# Mutations in an antibody Fv against bacterial 4a-hydroxytetrahydrobiopterin dehydratase

An arginine on a strand of bacterial 4a-hydroxytetrahydrobiopterin dehydratase marks the site studied here. In the starting Fv it meets two glutamates, one from VH and one from VL. All structures and outcomes below come from computational prediction and assessment of the interface, not from measurement.

Target: MEVIPIEQLENYLADMKHWFIEGSSITKNYVFPNFKDAISFVNKIADLAEKENHHPDIKIFNYRNVTISLSTHSAGGVTEKDINFAKSVDSLY

Starting design: VH: QVQLKESGPGLVAPSQSLSITCTVSGFSRDDEEDHWVRQPPGKGLEWLGVIGDDGETNYNSALMSRVSISKDNSKSQVFLKMKSLQTDDTAMYYCARFVIDQEALVIIIKYWGQGTSVTVSS VL: QAVVTQESALTTSPGETVTLTCRSSTGAVSIENFPNWVQEKPDHLFTGLIGGISSRVPGVPARFSGSLIGDKAALTITGAQTEDEAIYFCALEYNIQWVFGGGTKLTVL

Co-folded model of the target and the binder:
Amino acid sequence: MEVIPIEQLENYLADMKHWFIEGSSITKNYVFPNFKDAISFVNKIADLAEKENHHPDIKIFNYRNVTISLSTHSAGGVTEKDINFAKSVDSLY
Amino acid sequence: QVQLKESGPGLVAPSQSLSITCTVSGFSRDDEEDHWVRQPPGKGLEWLGVIGDDGETNYNSALMSRVSISKDNSKSQVFLKMKSLQTDDTAMYYCARFVIDQEALVIIIKYWGQGTSVTVSS
Amino acid sequence: QAVVTQESALTTSPGETVTLTCRSSTGAVSIENFPNWVQEKPDHLFTGLIGGISSRVPGVPARFSGSLIGDKAALTITGAQTEDEAIYFCALEYNIQWVFGGGTKLTVL
Repeated sequence: MEVIPIEQLENYLADMKHWFIEGSSITKNYVFPNFKDAISFVNKIADLAEKENHHPDIKIFNYRNVTISLSTHSAGGVTEKDINFAKSVDSLY
Repeated sequence: QVQLKESGPGLVAPSQSLSITCTVSGFSRDDEEDHWVRQPPGKGLEWLGVIGDDGETNYNSALMSRVSISKDNSKSQVFLKMKSLQTDDTAMYYCARFVIDQEALVIIIKYWGQGTSVTVSS
Repeated sequence: QAVVTQESALTTSPGETVTLTCRSSTGAVSIENFPNWVQEKPDHLFTGLIGGISSRVPGVPARFSGSLIGDKAALTITGAQTEDEAIYFCALEYNIQWVFGGGTKLTVL
């Protein structure tokens, strides 16, 4: 797994609505109408993470906001694995 | 389009309670929350609280002992109640609709009522 | 409690570009605060302009844009018009609490 250089990463993100580069990660903030919907989304992500053996950073705040951050820390940055996982997370939303 | 209209008492004596009704007309496909905001004369806006689609409420922490928000979905009405009014509660009172835009992943202050004037005076 | 700070007054001319700013006492403004901009015209006519940093409310003229500049949220009016003379409030969310700034009185001469 190779770290994607910043210029190429920006090209990937051009097709990935609302994902942005944050440090050595890619991050997206999701908003829900209530806490239960936010938790339900997190539980779907947990199932995906176990299936793919790839685990994002997940933050729930203000009861209805979910932040997902992805990197491949064994590689020291964002890889194709993170890109593919991010697309799968979007399909769960 | 959503339209909001406040209806309130106009004049209230000190120490009395305030009740304002926001009547909502029109419909929207977006998830929406109903908020109350006030503006004292010559001053800025102060958020009072919110009632969500599911009936959950959250209030301005400085006012939470005096503020109550409820709604009646069958009448498309949202209610603000405040107790123990004093002269510094004199303000224009607005209902506003915040939209949870799931396409843009943001919260937008989208619709405002015309406001209703409340004067607290003896 | 968080304090949201805006310029008290700004003056511009028709056709000029003007930027209003919105600062948080708690640190850098981000998408997590859902920065919003609201316009007040006489008499107490409030209109939402921008939500969530840069999302324009439908029907708002394209000359209004929102962004983050450094640690602040910003509202830019590109090619100001005389009807843009108004008071502009920003609003930030903190842990379910919404805090409005004091408003910027924009004069267009």

Numbering is sequential along each chain rather than by an antibody scheme. Residues without a VH or VL label belong to the target.

1. VH E56->D shortens an acidic CDR-H2 residue that has no stable contact with the target. The design ranks about the same, so the starting sequence remains the working design. The aspartate also finds no lasting partner, which probably explains the indifference.

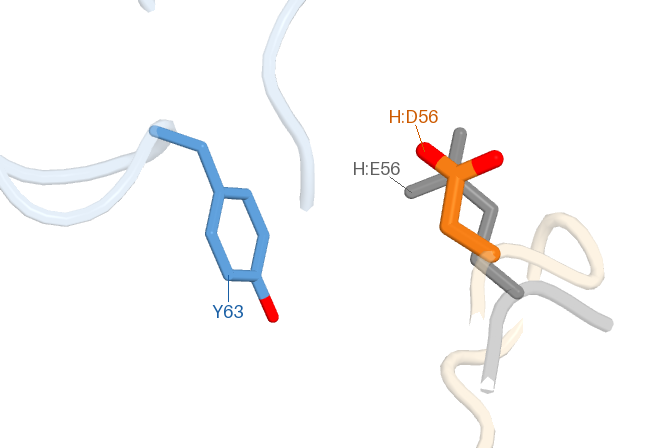
VH E56->D is shown with Y63, with the old side chain gray, the new one orange and the target blue. Only one of the repeated predictions is pictured each time, with dashes for its possible hydrogen bonds; the discussion ignores those that don't recur across predictions.

2. VH D54->S, VH E103->D and VL N95->Y are combined. The first position grazes N34, while the other two hydrogen-bond through their backbones to H18 and N62, respectively. The set is computed to be unfavorable and is dropped. The complex cannot be modelled reliably, and no single mutation can be blamed.

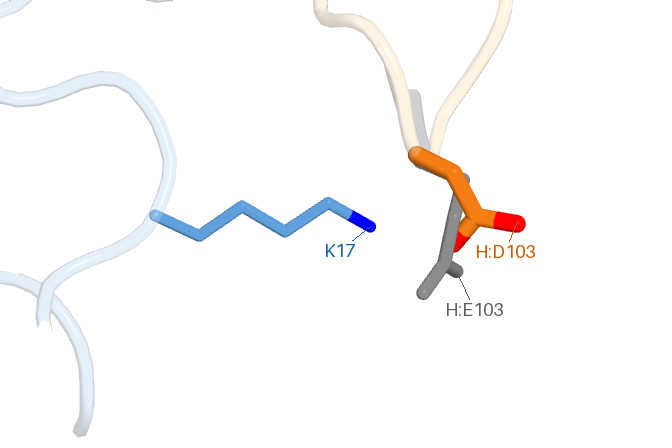
VH E103->D is shown with target K17.

3. VL I96->E puts an acid in place of a CDR-L3 isoleucine that rests against N62 and Y63. This design ranks worse. Its placement on the target is uncertain, but a charged group may be costly to bury against this loop.

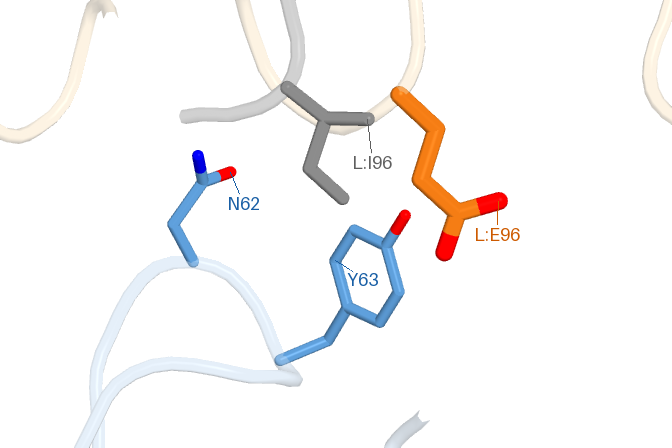
VL I96->E appears beside target N62 and Y63.

4. VH D31->M, VH E33->L and VL I96->Q replace, in order, a contact with P33, a salt bridge to R64 and the packing against N62 and Y63. Together they rank worse, and no dependable binding mode emerges. Leucine cannot pair with the charge of R64, a plausible cost that this design does not isolate.

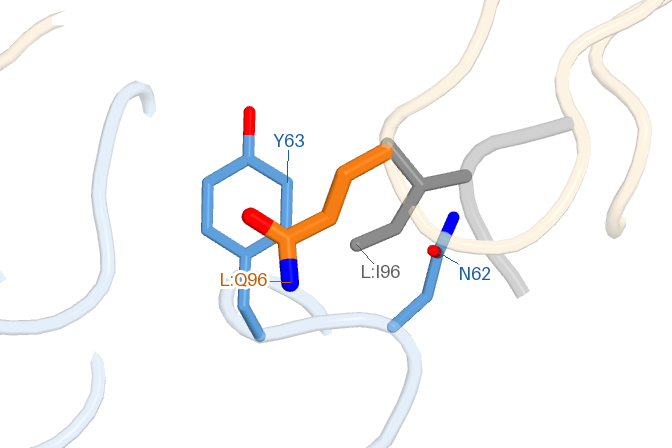
VL I96->Q is drawn with target N62 and Y63.

5. VH I100->M exchanges a branched CDR-H3 side chain lying on V31 and P33 for a longer, flexible one. The mutation is computed to be unfavorable. The model is too uncertain to assign contacts, though this nonpolar patch may prefer the compact shape of isoleucine.

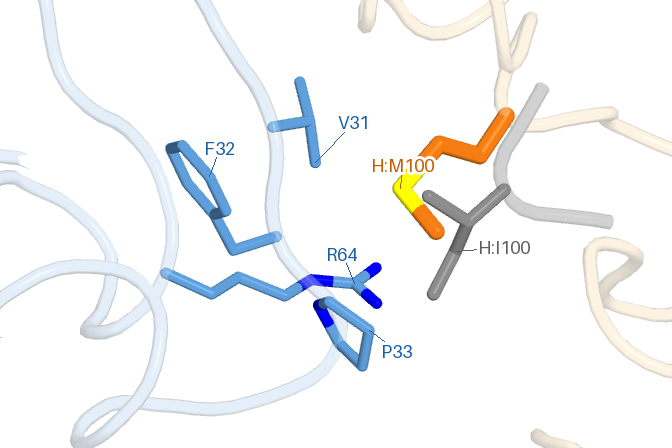
VH I100->M is shown with target V31, F32, P33 and R64.

6. VL I96->S puts a small polar residue where isoleucine contacts N62 and Y63. The design ranks better and becomes the working design. Serine still lies against Y63, and its backbone now hydrogen-bonds to N62, while VH Q102 gains a hydrogen bond to Y93. The smaller side chain probably lets the main chain approach the target loop.

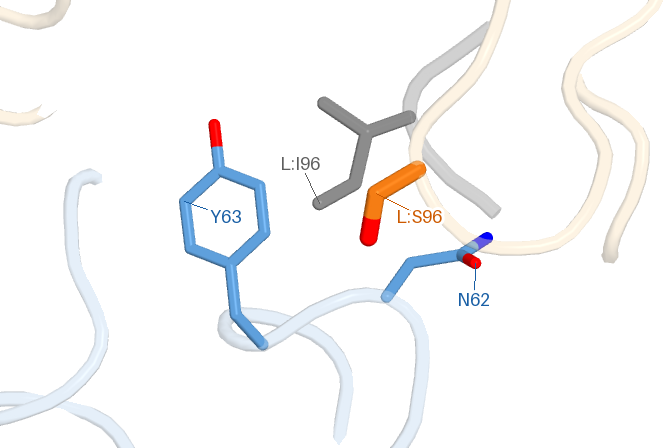
VL I96->S appears with target N62 and Y63.

7. VH N58->H alters a CDR-H2 asparagine that only brushes Y63. The result ranks far better, and the mutation is carried forward. Histidine packs against Y63, although VH L105 loses a contact with V31. The imidazole likely offers the tyrosine ring a broader surface than the amide does.

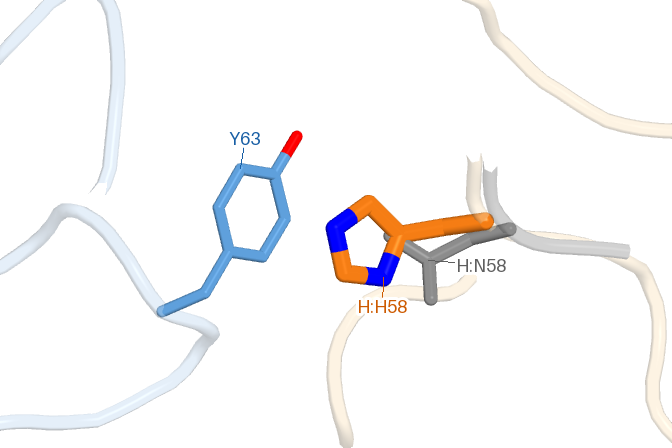
VH N58->H is shown beside target Y63.

8. VL E32->G removes a CDR-L1 side chain that forms a salt bridge with K59 and leans on F61. It is computed to be strongly unfavorable. Glycine holds no stable contact, and VH Q102 loses its packing with P33 and hydrogen bonds to V31 and Y93. New contacts form from VH I100 to P33, VH L105 to Y30 and VL E93 to N62, but they apparently cannot offset these losses.

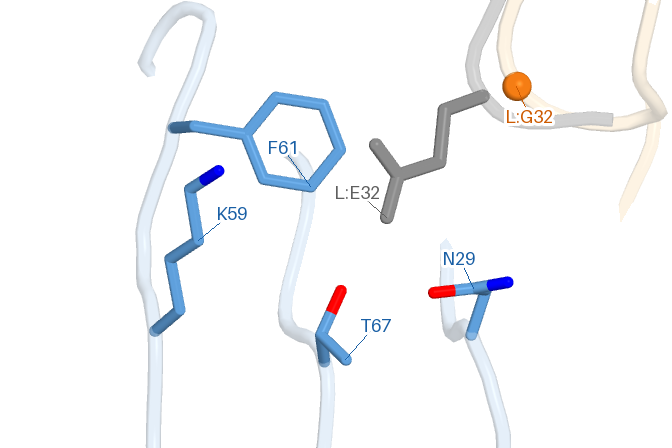
VL E32->G is drawn with target N29, K59, F61 and T67.

9. VH A104->G and VL P35->V accompany VL E32->G. The alanine skims H18, the proline has no regular partner, and the glutamate engages K59 and F61. This design ranks far worse and yields no trustworthy complex. Losing the glutamate is damaging by itself, so the effects of the other two mutations remain unknown.

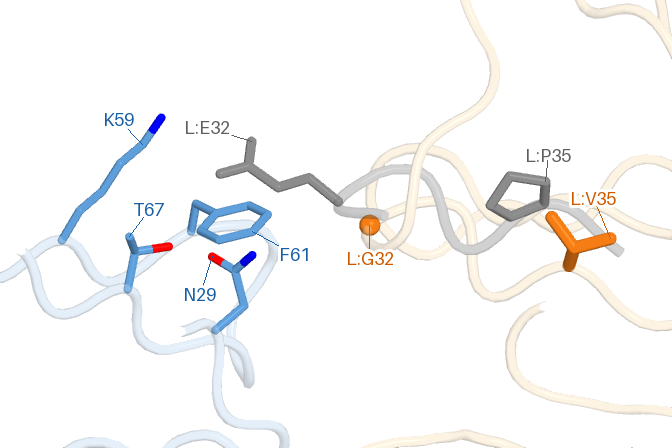
VL E32->G and VL P35->V are shown with target N29, K59, F61 and T67.

10. VH L105->T, VL E93->R and VL Y94->L are made together. The leucine sits against H18 and Y93, the glutamate touches N62 and pairs with R64, and the tyrosine scarcely reaches N62. The combination is computed to be strongly unfavorable, and its binding geometry is unresolved. Repulsion between the new arginine and R64 may contribute, as may the smaller nonpolar surface of threonine.

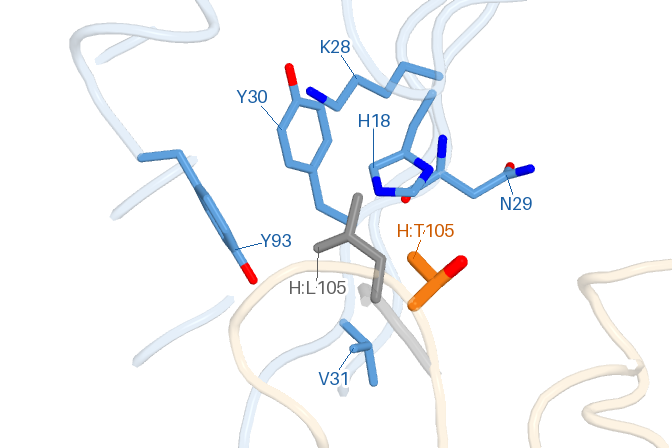
VH L105->T is overlaid on the earlier design's pose, with target residues including H18, Y30 and Y93.

11. VL E93->N substitutes a shorter, neutral amide for the glutamate that contacts N62 and pairs with R64. The design ranks far worse. Asparagine hydrogen-bonds to N62, but the salt bridge is gone and VH Q102 no longer packs against P33. A neutral hydrogen bond seems a poor substitute for the charge pair.

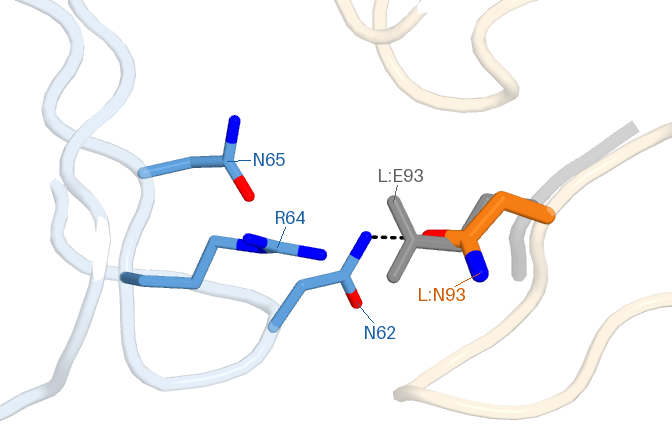
VL E93->N appears with target N62, R64 and N65.

12. VH H58->M, VH I100->W and VH Q102->W change three contacting residues. The histidine lies on Y63 and the isoleucine on V31, while the glutamine touches P33 and hydrogen-bonds to Y93 and the V31 backbone. The trio ranks far worse, with no reliable placement on the target. Two tryptophans may crowd CDR-H3, but that cannot be separated from the loss of the histidine ring.

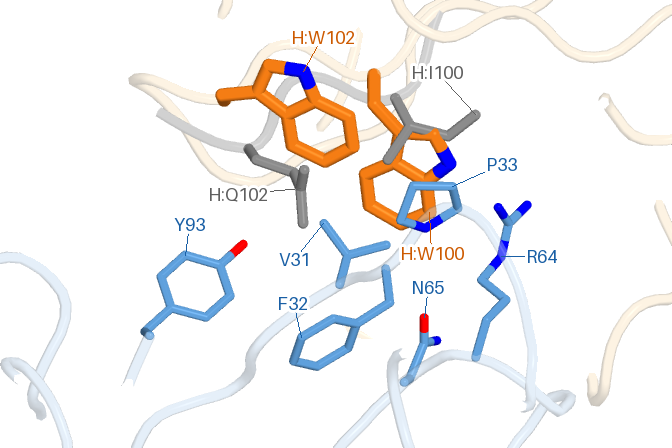
VH Q102->W and VH I100->W are overlaid on the earlier design's pose, with target residues including V31, P33 and Y93.

13. VL S96->R introduces a long, positive side chain where serine bonds to N62 and contacts Y63. This is computed to be strongly unfavorable. Arginine keeps the Y63 contact but loses the backbone hydrogen bond, and VH Q102 gives up its bond to V31 and its packing with P33. Added bulk, or positive charge near R64, may shift the Fv.

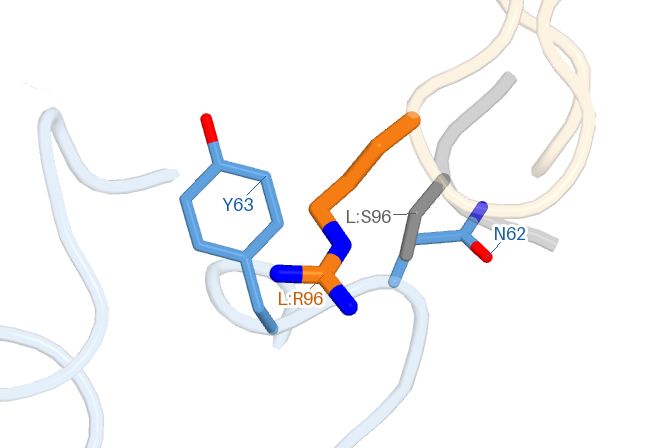
VL S96->R is shown with target N62 and Y63.

14. VH I100->Y places an aromatic ring where isoleucine meets V31. It ranks far worse than the working design. No contacts can be assigned with confidence, but together with the methionine result this suggests limited room for longer side chains.

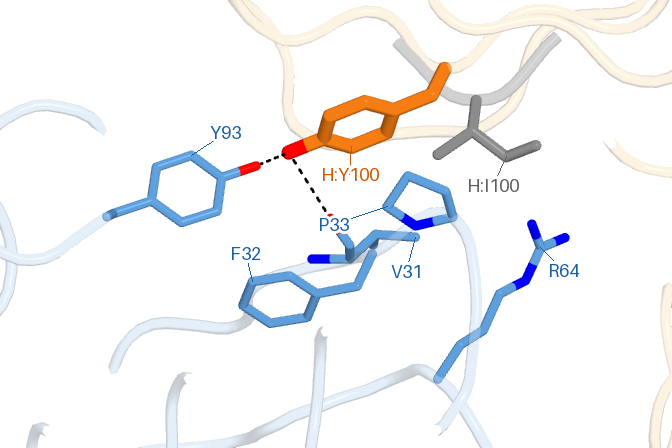
VH I100->Y is drawn with target V31, F32, P33, R64 and Y93.

15. VL S96->P replaces the serine that touches Y63 and bonds through its backbone to N62. The mutation is computed to be highly unfavorable, and the modelled complex is unreliable. Proline lacks a backbone NH and restricts loop geometry, either of which could disrupt the bond to N62.

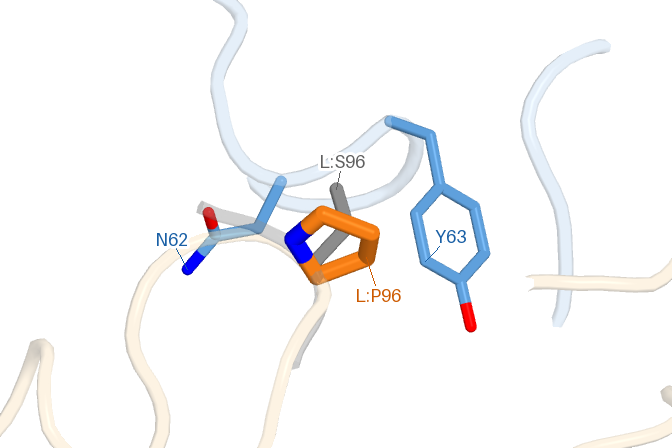
VL S96->P is overlaid on the earlier design's pose, with target N62 and Y63.

16. VH G52->L, VH Q102->K and VL F34->Q are combined. The glycine has no stable contact, the glutamine engages V31, P33 and Y93, and the phenylalanine rests on V31 and N65. The design ranks better, and all three mutations enter the working design. Leucine packs against N34 and Y63, and VH I100 extends its contacts to F32 and P33. The lysine only grazes Y93, and the new VL glutamine only brushes N29, V31 and N65. The added nonpolar packing may outweigh the lost contacts, though none of the three is tested alone.

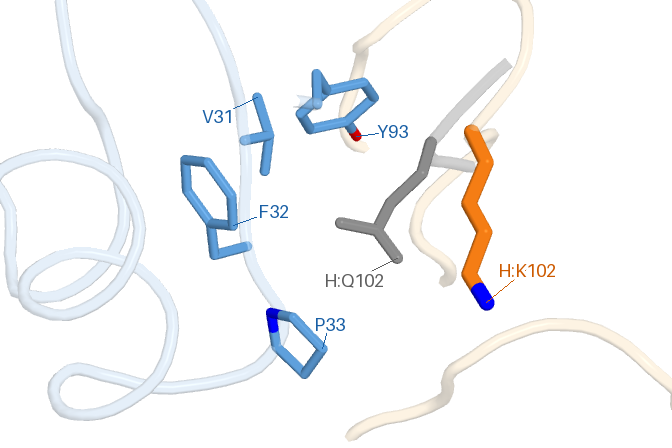
VH Q102->K is shown with target V31, F32, P33 and Y93.

17. VL E93->D keeps the charge but shortens the side chain that contacts N62 and pairs with R64. It ranks worse and is not kept. Aspartate hydrogen-bonds to N62 without forming the salt bridge. Contacts from VH L52 to N34, VH I107 to R64 and VL E32 to T67 also disappear. As with asparagine, the side chain seems too short to reach R64.

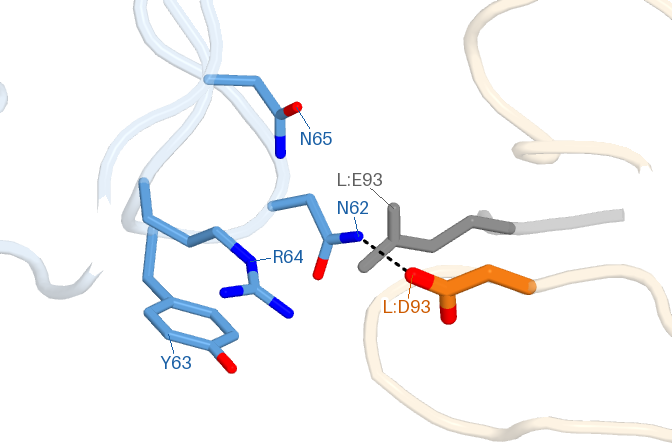
VL E93->D appears with target N62, Y63, R64 and N65.

Design 16 is the best overall. It carries VH G52->L, VH N58->H, VH Q102->K, VL F34->Q and VL I96->S, ranks far better than the start, and has a confidently predicted interface.

Final design: VH: QVQLKESGPGLVAPSQSLSITCTVSGFSRDDEEDHWVRQPPGKGLEWLGVILDDGETHYNSALMSRVSISKDNSKSQVFLKMKSLQTDDTAMYYCARFVIDKEALVIIIKYWGQGTSVTVSS VL: QAVVTQESALTTSPGETVTLTCRSSTGAVSIENQPNWVQEKPDHLFTGLIGGISSRVPGVPARFSGSLIGDKAALTITGAQTEDEAIYFCALEYNSQWVFGGGTKLTVL

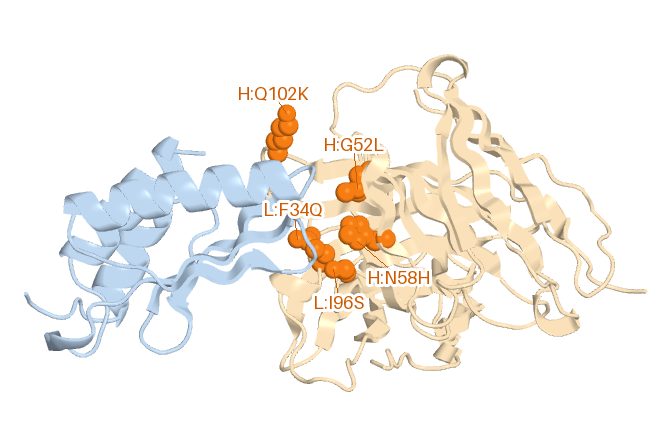
The final complex is shown with the target pale blue, the binder pale orange and the side chains that differ from the start as orange spheres.

Against this target, the predictions favor glutamates facing the basic residues: VH E33 and VL E93 at R64, and VL E32 at K59. At VL position 93, length appears to matter along with charge. Around N62 and Y63, they favor a small serine at VL 96 with its backbone free to hydrogen-bond, and a histidine ring at VH 58. Leucine at VH 52 also fits here, with support only from a combined design. The patch from V31 to P33 is best matched by isoleucine among the residues tried at VH 100, and VH L105 supplies further modelled packing against H18, Y30 and Y93. The predictions argue against removing or shortening the salt-bridging glutamates, placing charged residues or proline at VL 96, and putting longer or aromatic side chains at VH 100.